# Fitting a nanobody to a helical face of DUF4296

A glutamate sits amid the helices of our target, a DUF4296 domain-containing protein from Hymenobacter, sharing its binding site with aromatic, aliphatic and other charged side chains. Here we follow a nanobody as substitutions change its fit to that surface. Every structure and outcome is a computed prediction, untested by experiment.

Target: MKNRFVLLLFLLSGIVGACQKPEDVVPPRQLVPQNKMVSLLADIHILESRVDAAALPTDSARALFRQQQQQLFKRYDVTDSSFRQSYRYYAVHGKDLDDIYKTVVDTLSKREIRLGGHPE

Starting nanobody: EVQLVESGGGLVQPGGSLRLSCAASGFTFSIADMGWFRQAPGQEREFVAWIRYNGDRTYYSDSAKGRFTISRDNAKNTVYLQMNSLKPEDTGVYFCAKNYPGLRWSLELASWGQGTQVTVSS

Predicted starting complex, target first:
């Protein structure tokens, strides 16, 4: 009798090997590398703690934080735009942003011990 | 995926108390800062309270100071807001927020819950 279905099975097997995997998210042109991101995020957190210790009114605290954050960005050769785009890339690209922040928290603990042993 | 589920809202008389809870999943809770924001109809979302990942520091808005207490239980992946001496001005939707250390001022990077309604009325 008739066996006419073999052609469809061979067509399906021919699509293996086209290996253009588009990434779900395109990395920003000025991606902040993960190790630099860790150091920068740790310093931003320390800055936040120092601003809070000054006991300023909320609007003054925010303004001081933003001013000093720009100095950190300049020191790291990072713009506000490249920082924010890099953060979003790590958050949505399938990279584990959580792993970056585990390293940040570890870095903060080491810096607090070196700076006087008074964790905040 | 990050999930923040608020509960404990409701209707309460002026001077009453409520305890809000936020159950968190989809991230390492013990390395994230947590907080509460609220939104009244026609208003922008406003800061209420914030607690650092290790619980060693808390922060409050002027309107919350002395009446509200934020706390966290890292074993239960839960953050709480104890609200005492409630006023009609406290009426609104209360949102749980998660952000990583150092980003408290960067709300566009935060993760948010769906909110729980708090109504303070006679």
């Amino acid at each position: 009798m008739k066996n006419r279905f073999v052609l469809l099975l061979f067509l399906l097997s021919g699509i293996v090997g086209a290996c253009q995997k588009p990434e779900d998210v395109v990395p920003p042109r000025q991606l902040v590398p993960q190790n630099k991101m860790v150091s920068l995020l740790a310093d931003i957190h320390i800055l936040e703690s120092r601003v809070d210790a000054a006991a300023l009114p909320t609007d003054s605290a925010r303004a001081l934080f933003r001013q000093q954050q720009q100095q950190l960005f300049k020191r790291y050769d990072v713009t506000d735009s490249s920082f924010r785009q890099s953060y979003r890339y790590y958050a949505v690209h399938g990279k584990d942003l959580d792993d970056i922040y585990k390293t940040v928290v570890d870095t903060l603990s080491k810096r607090e011990i070196r700076l006087g042993g008074h964790p905040e | 995926e990050v999930q923040l589920v608020e509960s404990g809202g409701g209707l309460v008389q002026p001077g009453g108390s409520l305890r809000l809870s936020c159950a968190a999943s989809g991230f390492t809770f013990s390395i994230a800062d947590m907080g509460w924001f609220r939104q009244a109809p026609g208003q922008e979302r406003e800061f209420v309270a914030w607690i650092r990942y290790n619980g060693d520091r808390t922060y409050y808005s002027d309107s919350a100071k002395g009446r509200f207490t934020i706390s966290r239980d890292n074993a239960k992946n839960t953050v709480y807001l104890q609200m005492n001496s409630l006023k009609p001005e406290d009426t609104g939707v209360y949102f749980c927020a998660k952000n990583y250390p150092g980003l408290r001022w960067s709300l566009e990077l935060a993760s948010w819950g769906q909110g729980t309604q708090v109504t303070v009325s006679s």

Numbering is sequential along each chain, with no antibody scheme applied. The glutamate is target E48, which initially forms a salt bridge with R104 in the binder's third binding loop, CDR3. Each variant is built from and compared with the best design so far, called the reference.

## CDR3 and its CDR2 neighbours

R57->K/S106->Q yields a binder predicted to grip the target about as firmly as the starting design. Binder position 57 makes no lasting contact with either side chain. The new glutamine hydrogen-bonds to target Q69, while binder R104 loses its backbone hydrogen bond to target E48, perhaps an even trade. The start remains the reference.

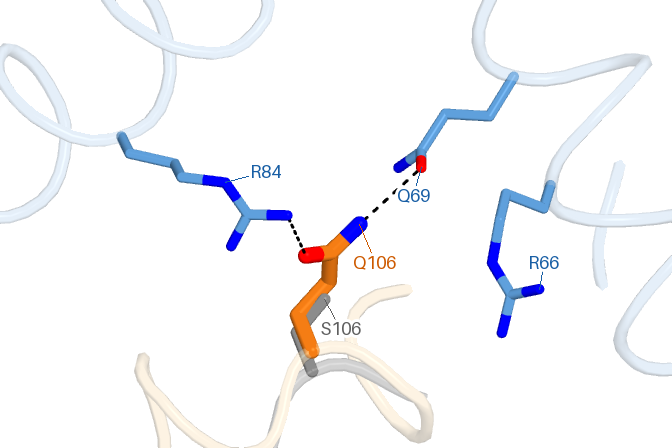
S106->Q near target R66, Q69 and R84, with the old side chain gray, the new one orange and target residues blue. Throughout, dashed lines are the polar contacts of just the one model drawn; only those that persist from model to model count as bonds in the text.

The modelled complex with the L103->F/R104->F variant is far tighter than the reference complex. Binder L103 rests against target Y87, and the larger phenylalanine also reaches L41 and F83. Binder position 104 gives up its salt bridges to target E48 and D52 but keeps its backbone bond to E48. Meanwhile, binder R57 pairs with target D52, and binder P101 gains a backbone bond to target Y101. Fuller hydrophobic packing plausibly helps, though neither substitution can be credited alone. Both carry forward.

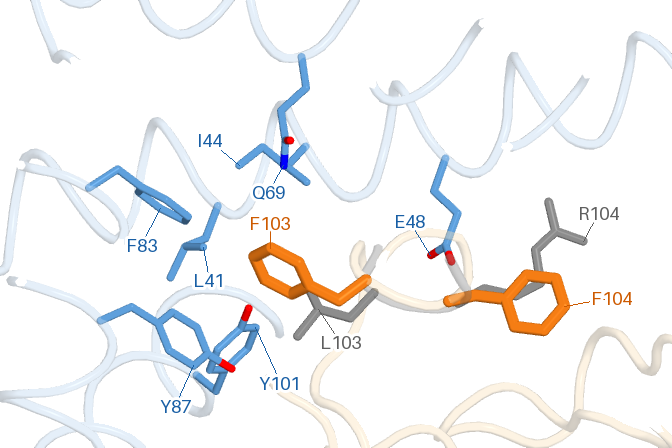
L103->F/R104->F among target L41, E48, F83 and Y87.

With Y53->R/L109->F, predicted binding suffers. The arginine touches target V105 just as the tyrosine does, and the phenylalanine adds target R88 to an existing contact with Y87. However, the binder moves and its W105 leaves target A61, which may outweigh the gain. The reference stands.

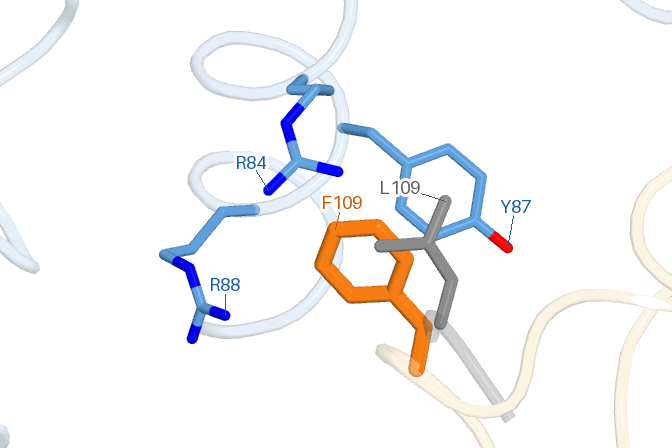
L109->F beside target R84, Y87 and R88.

## Around target H45, E48 and Y101

The binder with R52->S/P101->V/G102->Y should bind far less avidly than the reference. Serine loses the arginine's hydrogen bond to target S49. Valine preserves the proline's packing but lacks its backbone bond to target Y101. Tyrosine presses against target E48, and in the altered pose binder F103 leaves target L41 and F83. A ring may crowd the space that glycine leaves open, although the three effects cannot be separated. None is kept.

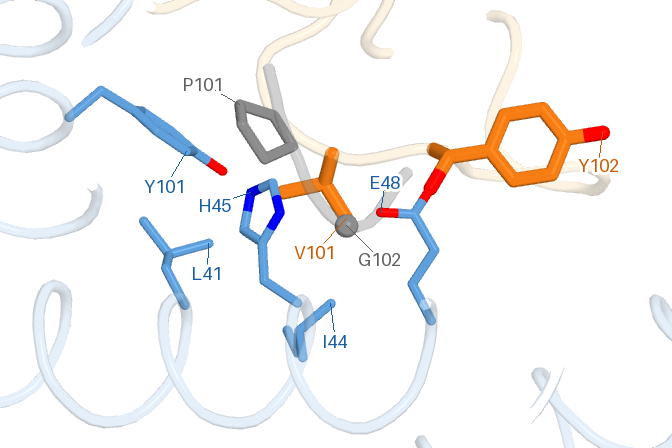
P101->V/G102->Y near target H45, E48 and Y101.

P101->A/G102->N/F104->Y gives a binder expected to hold on less firmly than the reference. Alanine only brushes target H45 and Y101, where proline sits snugly. Asparagine leans on target E48, while the new tyrosine lacks the phenylalanine's backbone bond to it. The binder also repositions, losing contacts with target S49 and T58, which suggests a poorer overall fit. This variant is dropped.

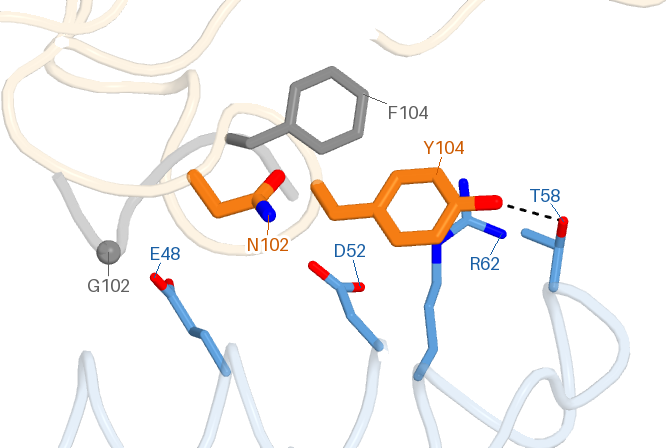
G102->N/F104->Y near target E48, D52, T58 and R62, with the old binder overlaid on the new pose.

The complex with Y53->F/Y59->H/Y100->F is predicted to be far looser, leaving the reference unchanged. Binder F53 adds contact with target L108, and histidine preserves the hydrogen bond to target D52. Binder F100 reaches target Y87 but, lacking a hydroxyl, loses the bond to target D98. That loss is a plausible cause, though binder P101 also loses its backbone bond to target Y101.

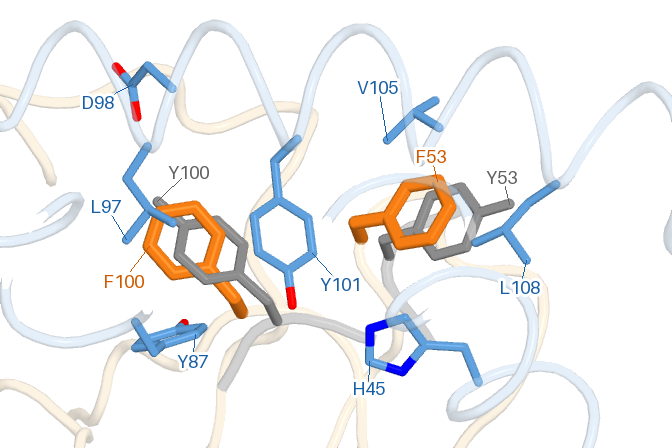
Y100->F and Y53->F with target Y87, D98, Y101, V105 and L108.

For Y53->R/P101->A/L109->F, computed binding improves, and all three enter the reference. The arginine and phenylalanine retain contact with target V105 and Y87, respectively. That pair fares worse by itself, so P101->A makes the difference in this background, even though alanine hardly meets the target. Removing the proline may let the loop reseat: binder F104 now lies against target E48 and D52, and binder D33 is no longer near the like charge of target E48. The earlier alanine variant shows that the result depends on the accompanying substitutions.

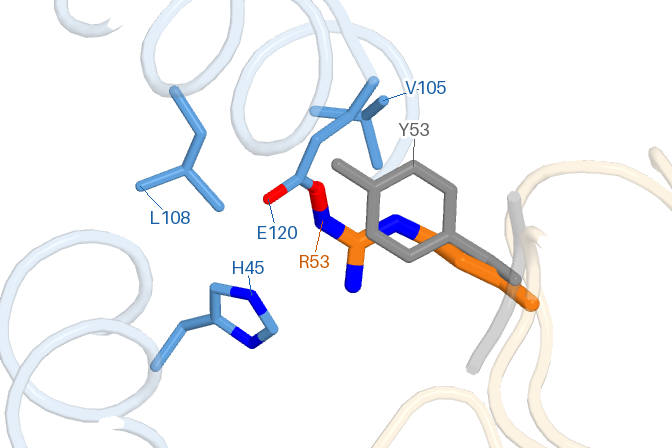
Y53->R with target H45, V105, L108 and E120.

## The CDR3 backbone and target D52

The S106->G/L107->P binder should bind more avidly than the reference, and it takes over that role. Neither position contacts the target steadily, before or after. Elsewhere, binder R52 gains a salt bridge to target D52, and binder F104 reaches target R62. Glycine permits unusual backbone angles and proline restricts them, so together they may shape the loop to present its neighbours better.

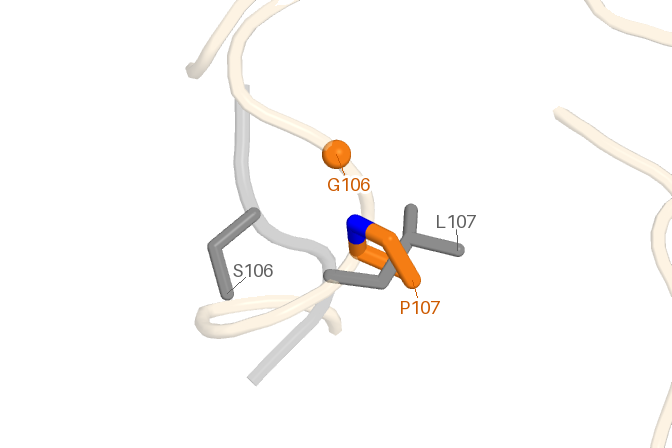
S106->G/L107->P, with no target residue close enough to draw.

R53->I/R57->N produces a far weaker predicted grip and is discarded. Isoleucine only grazes target V105, which the longer arginine lies against. Asparagine replaces a salt bridge to target D52 with a neutral hydrogen bond. As the binder moves, its R52 gains a salt bridge to target E48, but its G102 loses a backbone bond there. Both reach and charge may matter in CDR2.

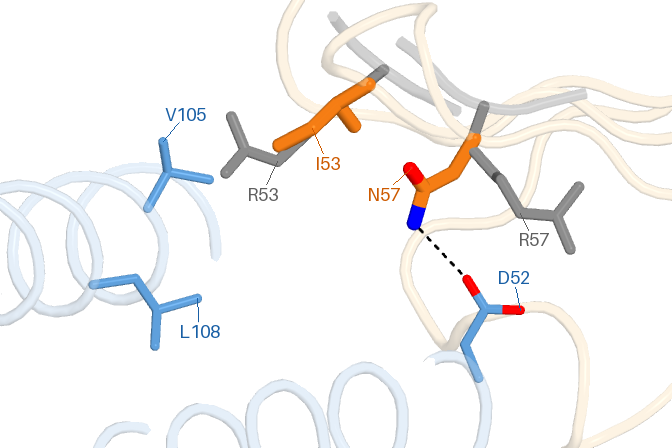
R53->I/R57->N with target D52, V105 and L108.

## The binder's aromatic side chains

The computed complex with F103->L/F104->W/G106->P is far less tight, so the reference stays. In that reference, binder F103 has moved to target T58, and binder F104 nestles among target E48, V51, D52, A61, R62 and F65. Leucine loses the T58 contact, tryptophan misses V51, D52 and R62, and neither keeps its backbone bond to target E48. The bulkier ring may fit poorly, and proline, which just skims target R66, may distort the loop.

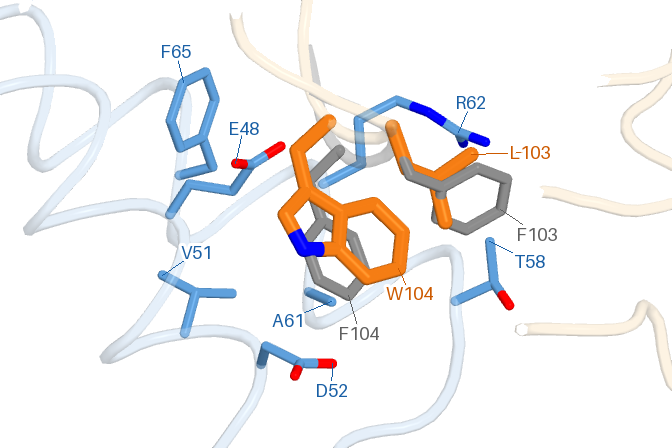
F103->L/F104->W among target E48, V51, D52, T58, A61, R62 and F65.

As for Y59->A/F109->Y, predicted binding suffers greatly, and neither is kept. In the reference, binder Y59 hydrogen-bonds to target D52, and binder F109 lies against target F83, R84 and Y87. Alanine cannot make that bond, and tyrosine adds a polar hydroxyl to the ring. The variant cannot be placed reliably on the target, however, so its contacts offer no explanation.

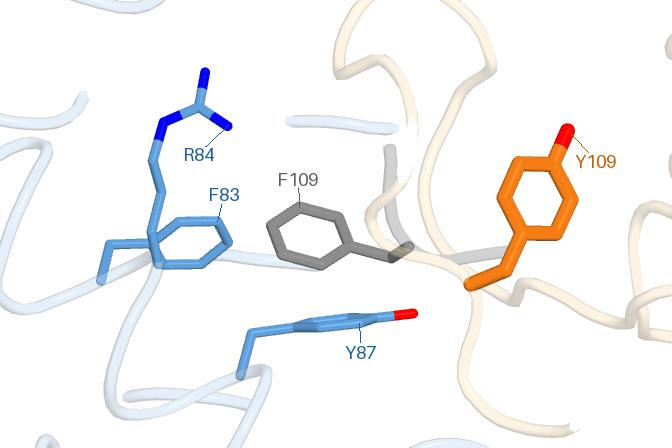
F109->Y with target F83, R84 and Y87.

## The loop over target E48

The binder carrying R53->I/G102->W should bind far less avidly and is set aside. Neither new side chain finds a stable partner, so the contact with target V105 and the glycine's backbone bond to target E48 disappear. Binder F103 also lets go of target E48 and T58. Tryptophan may simply be too large, forcing the binder out of position.

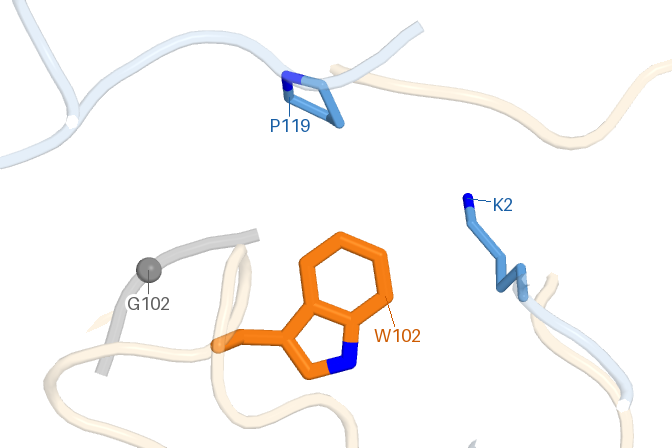
G102->W with target K2 and P119, the old binder overlaid on the new pose.

G102->K/F103->M yields a binder modelled to grip far less firmly, and the reference holds. Lysine keeps the backbone bond to target E48 and forms a salt bridge with target D52, but binder R52 loses its own bridge there. Methionine lacks the phenylalanine's contacts with target E48 and T58, and binder Y100 parts from target D98. The added charge apparently cannot compensate.

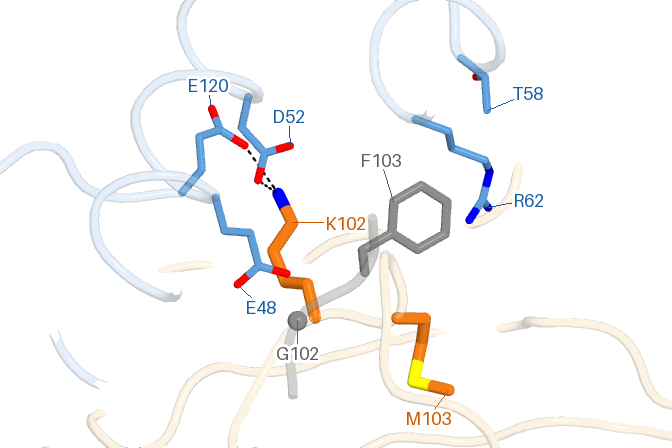
G102->K/F103->M near target E48, D52, T58 and R62.

The complex with A101->S/F104->E is expected to be far looser, so both are dropped. Serine, like alanine, makes only glancing contact. Glutamate loses all the phenylalanine's packing, and the displaced binder's R52 and Y59 release target D52. A negative charge is probably unwelcome beside target E48 and D52.

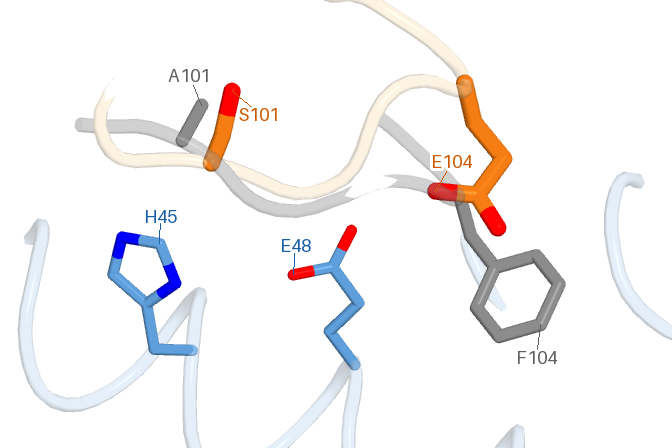
A101->S/F104->E near target H45 and E48, with the old binder overlaid on the new pose.

## The flanks of the interface

With I31->L/F109->H, computed binding falls sharply, and neither is adopted. In CDR1, leucine keeps the isoleucine's contacts with target Y101, K102 and V105, although binder T28 slips off target K102. Histidine retains target Y87 but loses F83 and R84. Its smaller, more polar ring is a likely contributor, but the leucine may share the blame.

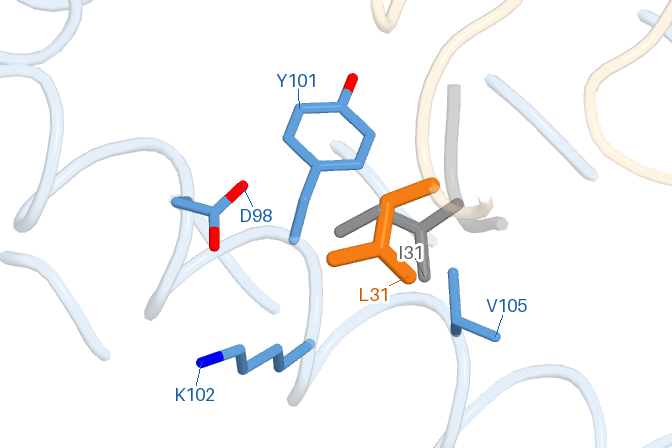
I31->L beside target D98, Y101, K102 and V105.

## The whole interface

The best design carries Y53->R/P101->A/L103->F/R104->F/S106->G/L107->P/L109->F. It is predicted to bind far better than the start, with a confidently modelled interface.

Final nanobody: EVQLVESGGGLVQPGGSLRLSCAASGFTFSIADMGWFRQAPGQEREFVAWIRRNGDRTYYSDSAKGRFTISRDNAKNTVYLQMNSLKPEDTGVYFCAKNYAGFFWGPEFASWGQGTQVTVSS

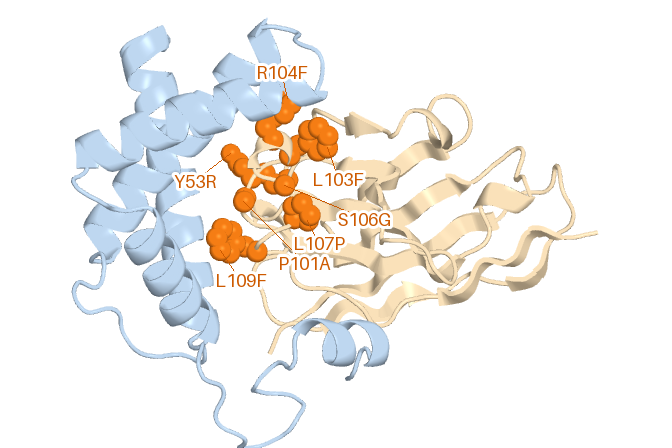
The final complex, with the target pale blue, the binder pale orange and side chains that differ from the start as orange spheres.

The predictions favor a binder that meets target E48 with backbone hydrogen bonds from positions 102 to 105 and covers the surrounding helices with aromatic rings. Binder F103 and F104 sit toward target T58 and F65, binder W105 reaches target L41, I44 and F83, and binder F109 covers target Y87. A small alanine at binder position 101, glycine at 102 and the G106/P107 pair appear to support this arrangement.

Around that core, the models favor binder R52, R57 and Y59 facing acidic target D52, binder T28 and Y100 hydrogen-bonding to target D98, binder I31 and R53 against target V105, and binder E108 paired with target R84. Because substitutions come in groups, the cautions are inferences: in the binder, avoid bulk at 102, negative charge at 104, polar rings at 109, and removing the hydrogen-bonding groups at 59 and 100.